Substitutions in a minibinder against a glyoxalase-like protein

The target is a glyoxalase-like domain-containing protein from Actinomycetes.

Target sequence: MSARIRHVAIDCRDPHALSLFWAGVTGFAEDPDEPNLPGQDAAWLGDPVSGLGIILQRADAPKAGKNRVHLDLAPDDRTRDQEVDRVLALGAALVADRRNADGSGWVVLADPEGNEFCVERSDAEREASDVVGAVVL

Starting binder sequence: GRPRIIVVVDLSDEPPLSPESPPRVALLEINPDNSVVLPLEDPDGLIVFEVEDDNDNPDLDITIRIAANGEVVITVEPR

All structures and outcomes described here are computed predictions, and none has been measured.

1. How does E52D compare with the starting binder, the first parent? Result: The two perform about equally in silico, so the parent stays. Binder loop residue E52 only grazes target S50, and the shorter aspartate makes no lasting contact, so there seems to be little to lose here.

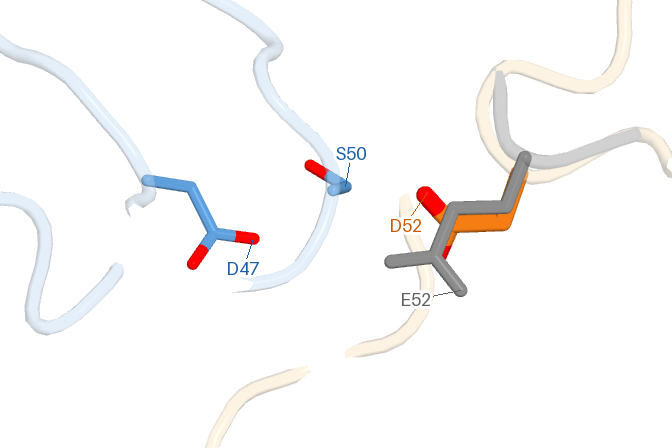
E52D near target D47 and S50, with the old side chain gray, the new one orange and target residues blue. Throughout, dashed lines are the polar contacts of just the one model drawn; some don't hold up in repeat predictions, and the text doesn't count them.

2. What do the loop substitutions P58A and A68G do together? Result: This design outperforms the parent in silico and replaces it. Binder A58 rests against target A3 and R4 as the proline did, while G68 keeps a backbone hydrogen bond to target A64 and gives up one to D11. Binder V7 gains contact with target L71, and binder N55 with target R4. More flexible loops may let the binder settle, but neither substitution can be credited alone.

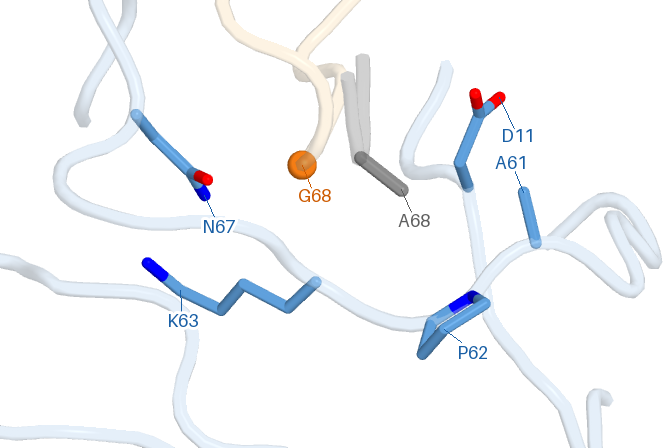
A68G with target D11, K63 and N67.

3. How does the binder fare with V9E and I62W? Result: It underperforms by a wide margin in silico, with no reliably predicted binding arrangement. In the parent, binder V9 in the first strand lies at the edge of target R68 and V69, while binder I62 in the fourth strand pairs its backbone with target R4, R6 and H7. A charge beside the nonpolar V69 may be the trouble, though the two effects cannot be separated here.

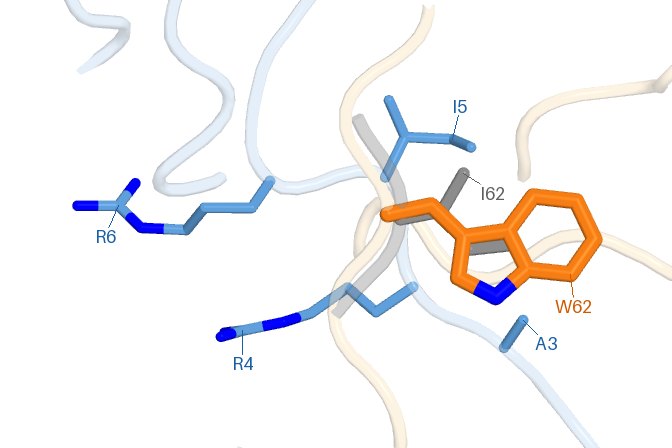
I62W with target A3, R4, I5 and R6.

4. What happens with V8H alone? Result: The design greatly underperforms in silico, and its placement on the target becomes uncertain. Binder V8 pairs backbone to backbone with target H70 and fits its side chain against H70 and D72. A compact, branched valine favors a strand, and a larger polar ring probably fits this spot poorly.

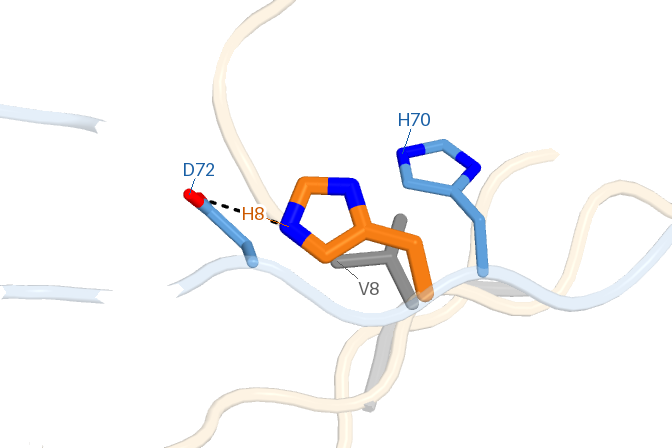
V8H with target H70 and D72.

5. What is the effect of I30V with E41P? Result: The pair outperforms the parent in silico, and both are carried forward. Neither binder position, 30 in the second strand or 41 in a loop, holds a steady target contact before or after. Elsewhere, binder I6 gains packing against target D72, and binder E20 against target W106. Any benefit is presumably indirect, perhaps through the binder's own fold.

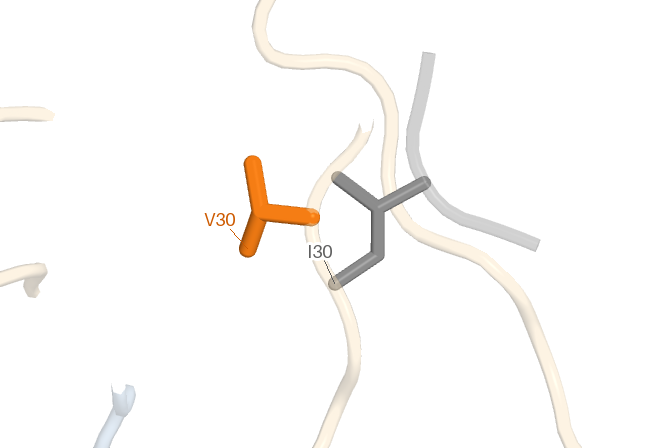
I30V, with no target residue close enough to draw.

6. What follows from D10I, in the first strand? Result: In silico, it falls far below the parent. Isoleucine keeps the backbone pairing with target R68 and touches H70, but cannot form the aspartate's salt bridge to target K66. Binder S12 and E14 also lose their hydrogen bonds to that lysine, suggesting that the negative charge holds it in place for the following loop.

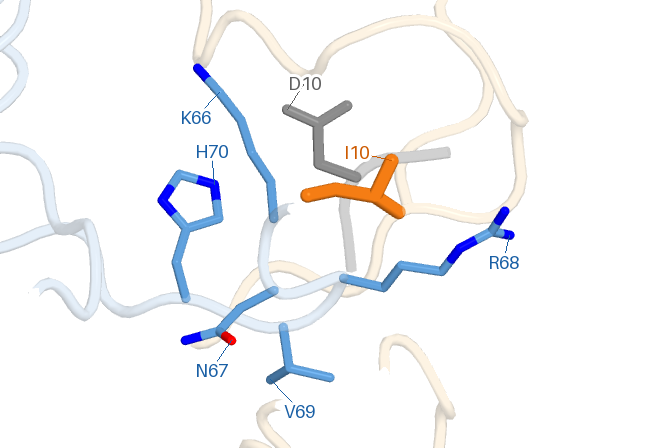
D10I with target K66, R68 and H70.

7. How do L11S and N57Y perform together? Result: They underperform heavily in silico. Both binder loop positions go from marginal contact to a backbone hydrogen bond, S11 with target R68 and Y57 with target S2, while binder S12 loses its side-chain bond to target K66. These small shifts do not explain so large a drop.

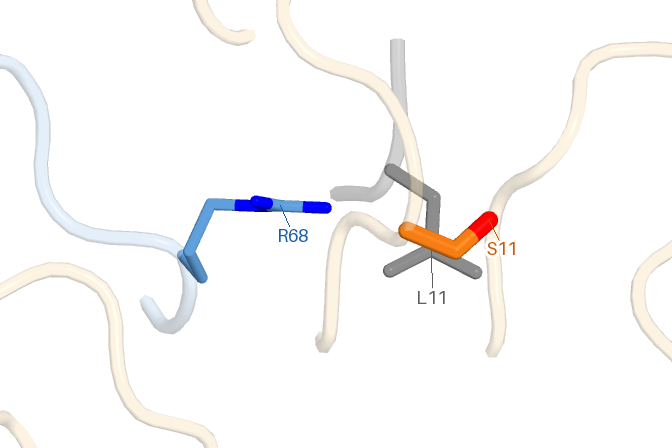
L11S beside target R68.

8. What does D13Y change? Result: The design underperforms the parent severely in silico. Binder D13 only brushes target K66 and R68, and the tyrosine only brushes R68. Nearby, however, target K66 loses its salt bridge with binder D10 and its hydrogen bonds with binder S12. A small acidic residue may help keep this loop aligned with the target's basic patch.

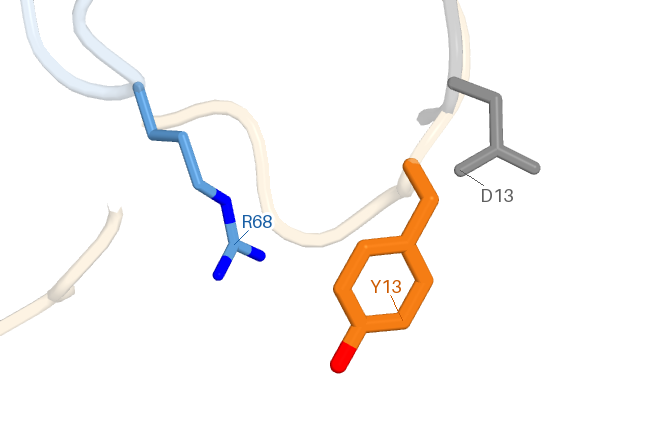
D13Y beside target R68.

9. Where do R4Y and D10Q leave the design? Result: It lands far behind the parent in silico, without a trustworthy model of the complex. The parent's first strand has salt bridges at both ends, from binder R4 to target E120 and D123 and from binder D10 to target K66. Removing both charges plausibly loosens the strand, though each substitution's share is unknown.

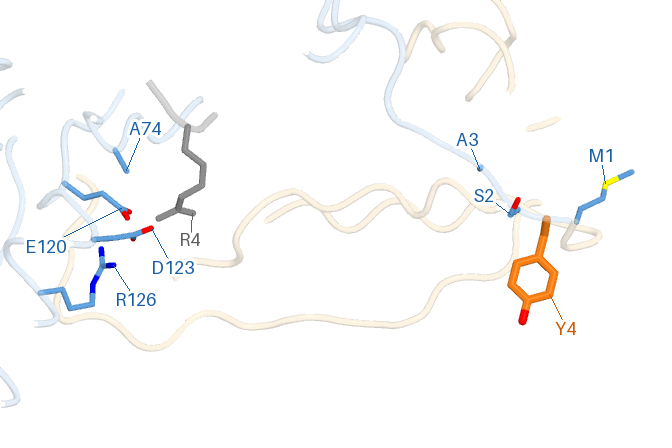
R4Y with target A74, E120, D123 and R126.

10. How does the loop substitution S12M compare? Result: It roughly matches the parent in silico and is not kept. Methionine loses the serine hydroxyl's hydrogen bond to target K66 but preserves the backbone bonds to target K66 and R68. The backbone therefore seems to matter more here than the side chain.

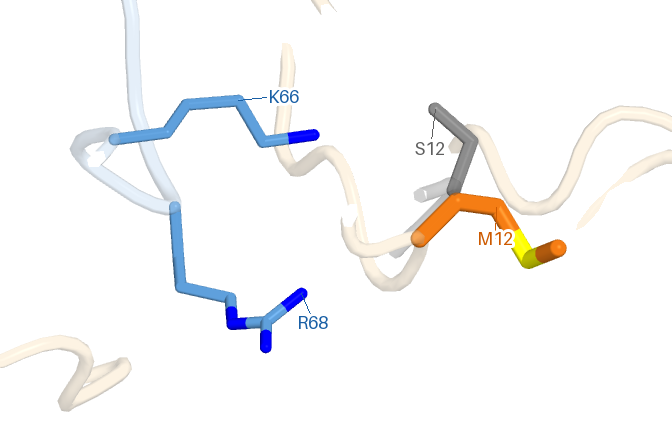
S12M with target K66 and R68.

11. What comes of pairing V8D with T63L? Result: The pair underperforms sharply in silico, and no dependable complex emerges. Binder V8 lies against target H70 and D72, so an aspartate would probably be repelled by D72. Binder T63 contacts target H7 in the parent, and its replacement may also contribute.

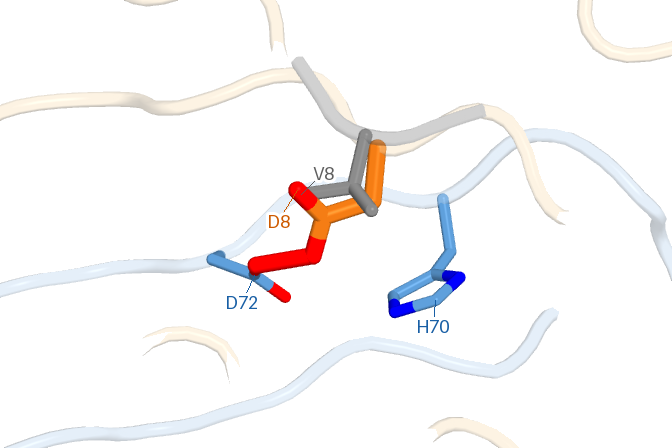
V8D with target H70 and D72.

12. How does a design with L17E and A67P do? Result: It underperforms the parent in silico. Like the leucine, binder E17 bonds through its backbone to target H70 and leans on target W106. Binder position 67 stays on the fringe of target D11 and N67. The contacts offer no clear cause, although glutamate may suit an aromatic neighbor less well, or proline may strain its loop.

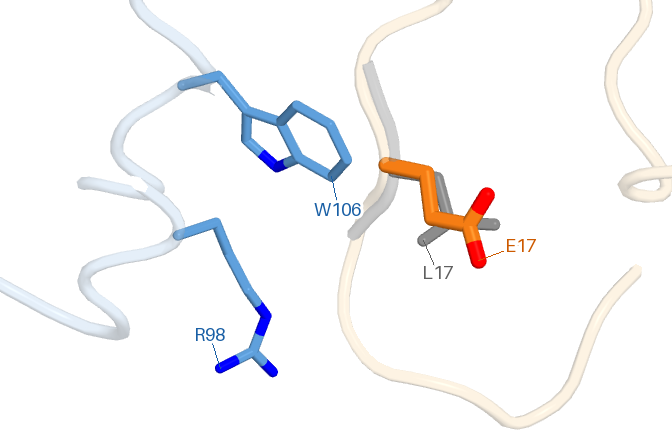
L17E with target R98 and W106.

13. What about L17P and E20D, in the same loop? Result: This design underperforms by a large margin in silico. Binder position 17 loses target H70 and W106, and position 20 loses target G105, W106, R126 and a salt bridge to R121. Proline restricts the backbone and lacks an amide hydrogen, while aspartate has less reach than glutamate, so either could unseat the loop.

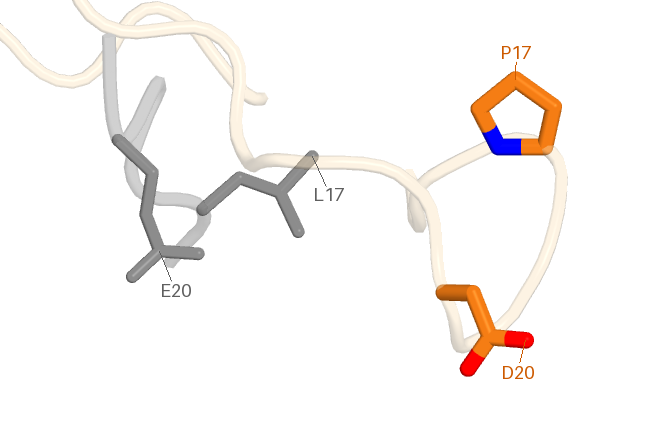
L17P and E20D, with no target residue close enough to draw.

14. What does D53P do on its own? Result: It outperforms in silico and becomes the parent. Binder D53 hardly reaches target V49 and S50, whereas the proline sits against S50. New contacts also join binder P3 to target L73, binder V7 to target I5 and binder L27 to target S2. Proline may stiffen this loop in a shape that fits the surface.

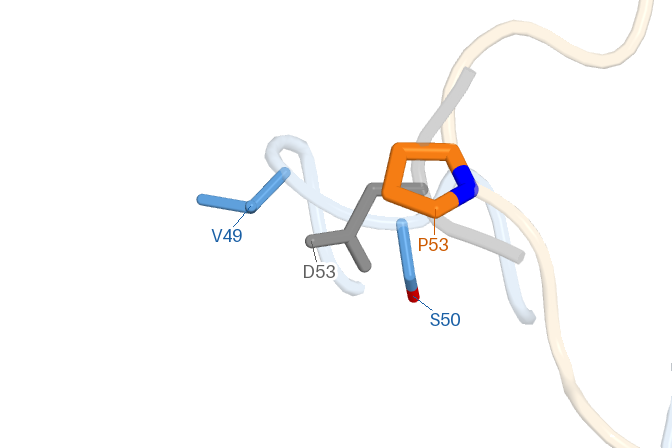
D53P with target V49 and S50.

15. How do I5S and E29Q affect the design? Result: Together they greatly underperform in silico. Binder I5 nestles among target F28, L52 and L71. Serine leaves this hydrophobic patch and hydrogen bonds to target D72, and the binder's N-terminus changes partners. Binder position 29 loses only a faint contact with target M1, so the lost hydrophobic packing is the likelier cause.

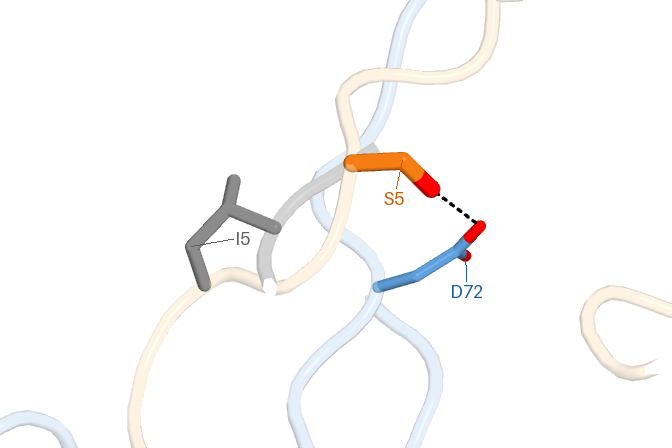
I5S beside target D72.

16. What happens with L28A and E29A in the second strand? Result: The design underperforms in silico. Binder position 28 loses its backbone pairing with target A3, and binder V30 its pairing with target M1, while A29 has no stable contact. Alanine favors strands less than leucine does, which may loosen this stretch, but the substitutions are not tested apart.

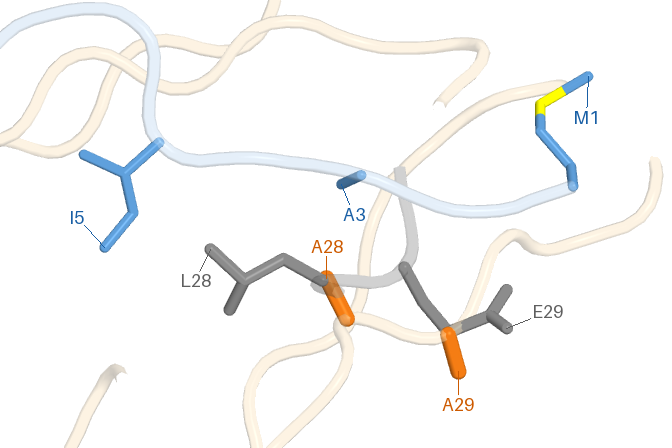
L28A and E29A with target M1, A3 and I5.

17. How does the binder respond to V51W and I62W? Result: It performs about level with the parent in silico, and the parent stays. Binder W51 keeps target L52 and adds S50 and I5. Binder W62 still packs against target R4 and I5 and pairs with the R4 and R6 backbone. Binder F49 and I64 lose target I5, so gains and losses may cancel. The tolerance of W62 here points toward V9E as the problem in design 3.

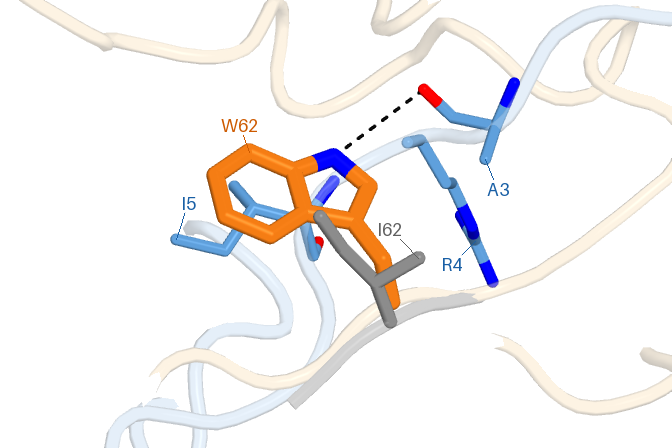
I62W with target A3, R4 and I5.

18. What is the outcome of L17P with P53N? Result: In silico, the design strongly underperforms. Binder N53 still contacts target S50, but P17 loses the backbone bond to target H70, and binder P16 lets go of target V108 and its bond to W106. Together with design 13, this suggests that proline at 17 distorts the loop, although giving up P53 may add to the cost.

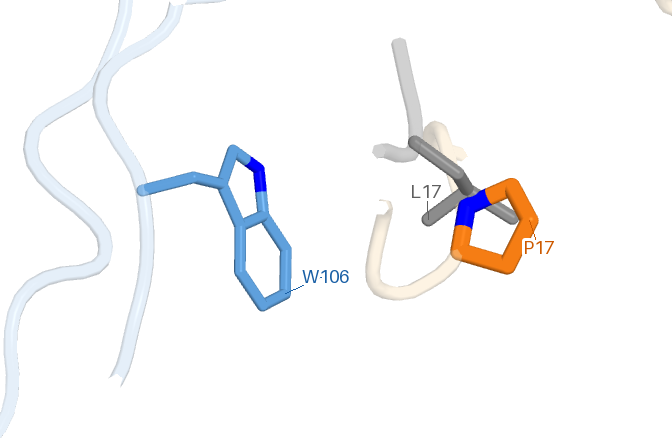
L17P beside target W106.

19. How do V8L and P53S fare? Result: They fall far short of the parent in silico. Binder L8 retains target H70 and D72, but binder I6 loses its packing on D72, and binder D10 a hydrogen bond to target R68. Binder S53 loses target S50. The longer leucine may nudge the strand out of place, though its effect is mixed with the loss of the proline.

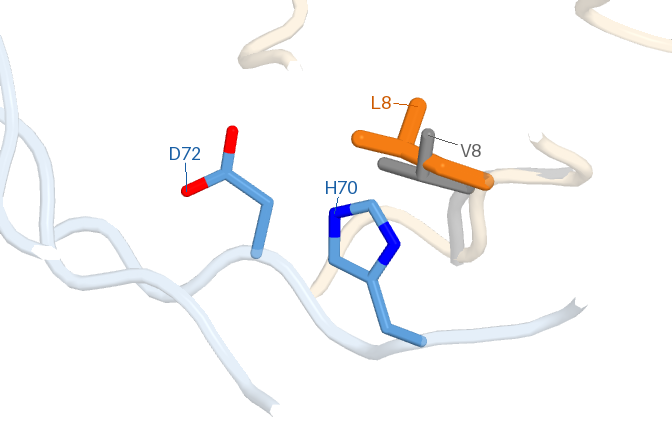
V8L with target H70 and D72.

The best overall is design 14, which carries I30V, E41P, D53P, P58A and A68G and far outperforms the starting binder in silico, with a confidently predicted interface.

Final binder sequence: GRPRIIVVVDLSDEPPLSPESPPRVALLEVNPDNSVVLPLPDPDGLIVFEVEPDNDNADLDITIRIAGNGEVVITVEPR

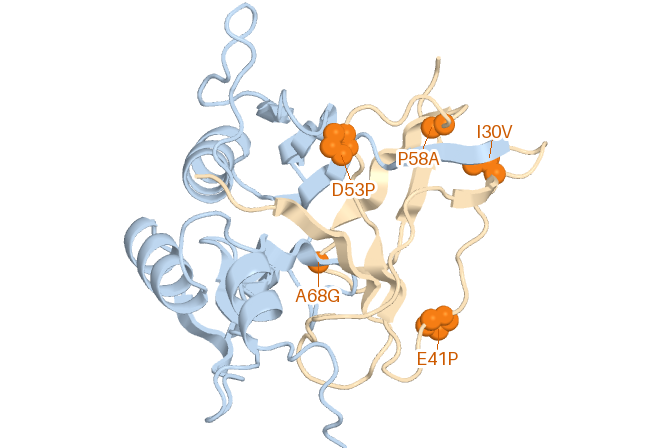
The final complex, with the target pale blue, the binder pale orange and side chains that differ from the start as orange spheres.

The predictions favor a binder that pairs its strands with the target's. The binder's first strand runs along target R68 to A74 and appears demanding. It does best with a hydrophobic side chain at position 5 for target F28, L52 and L71, a compact valine at 8 against target H70 and D72, and an acid at 10 for target K66. Arginine at 4, facing target D123, and a nonpolar residue at 9 also look worth keeping, though the evidence for positions 4, 5 and 9 comes from paired substitutions. The fourth strand follows target S2 to D11 with hydrophobic binder residues at 60, 62, 64 and 66, and position 62 accepts tryptophan, at least alongside W51.

In the binder's loops, the predictions favor aspartate at 13, leucine at 17, glutamate at 20 and proline at 53, while positions 12 and 52 tolerate the substitutions tried. The gains come from loops and positions with little or no side-chain contact, with the main strand pairings left intact. The predictions argue against larger or polar residues at 8, loss of the charge at 10, proline at 17, and substitutions that loosen the second strand from target M1 and A3.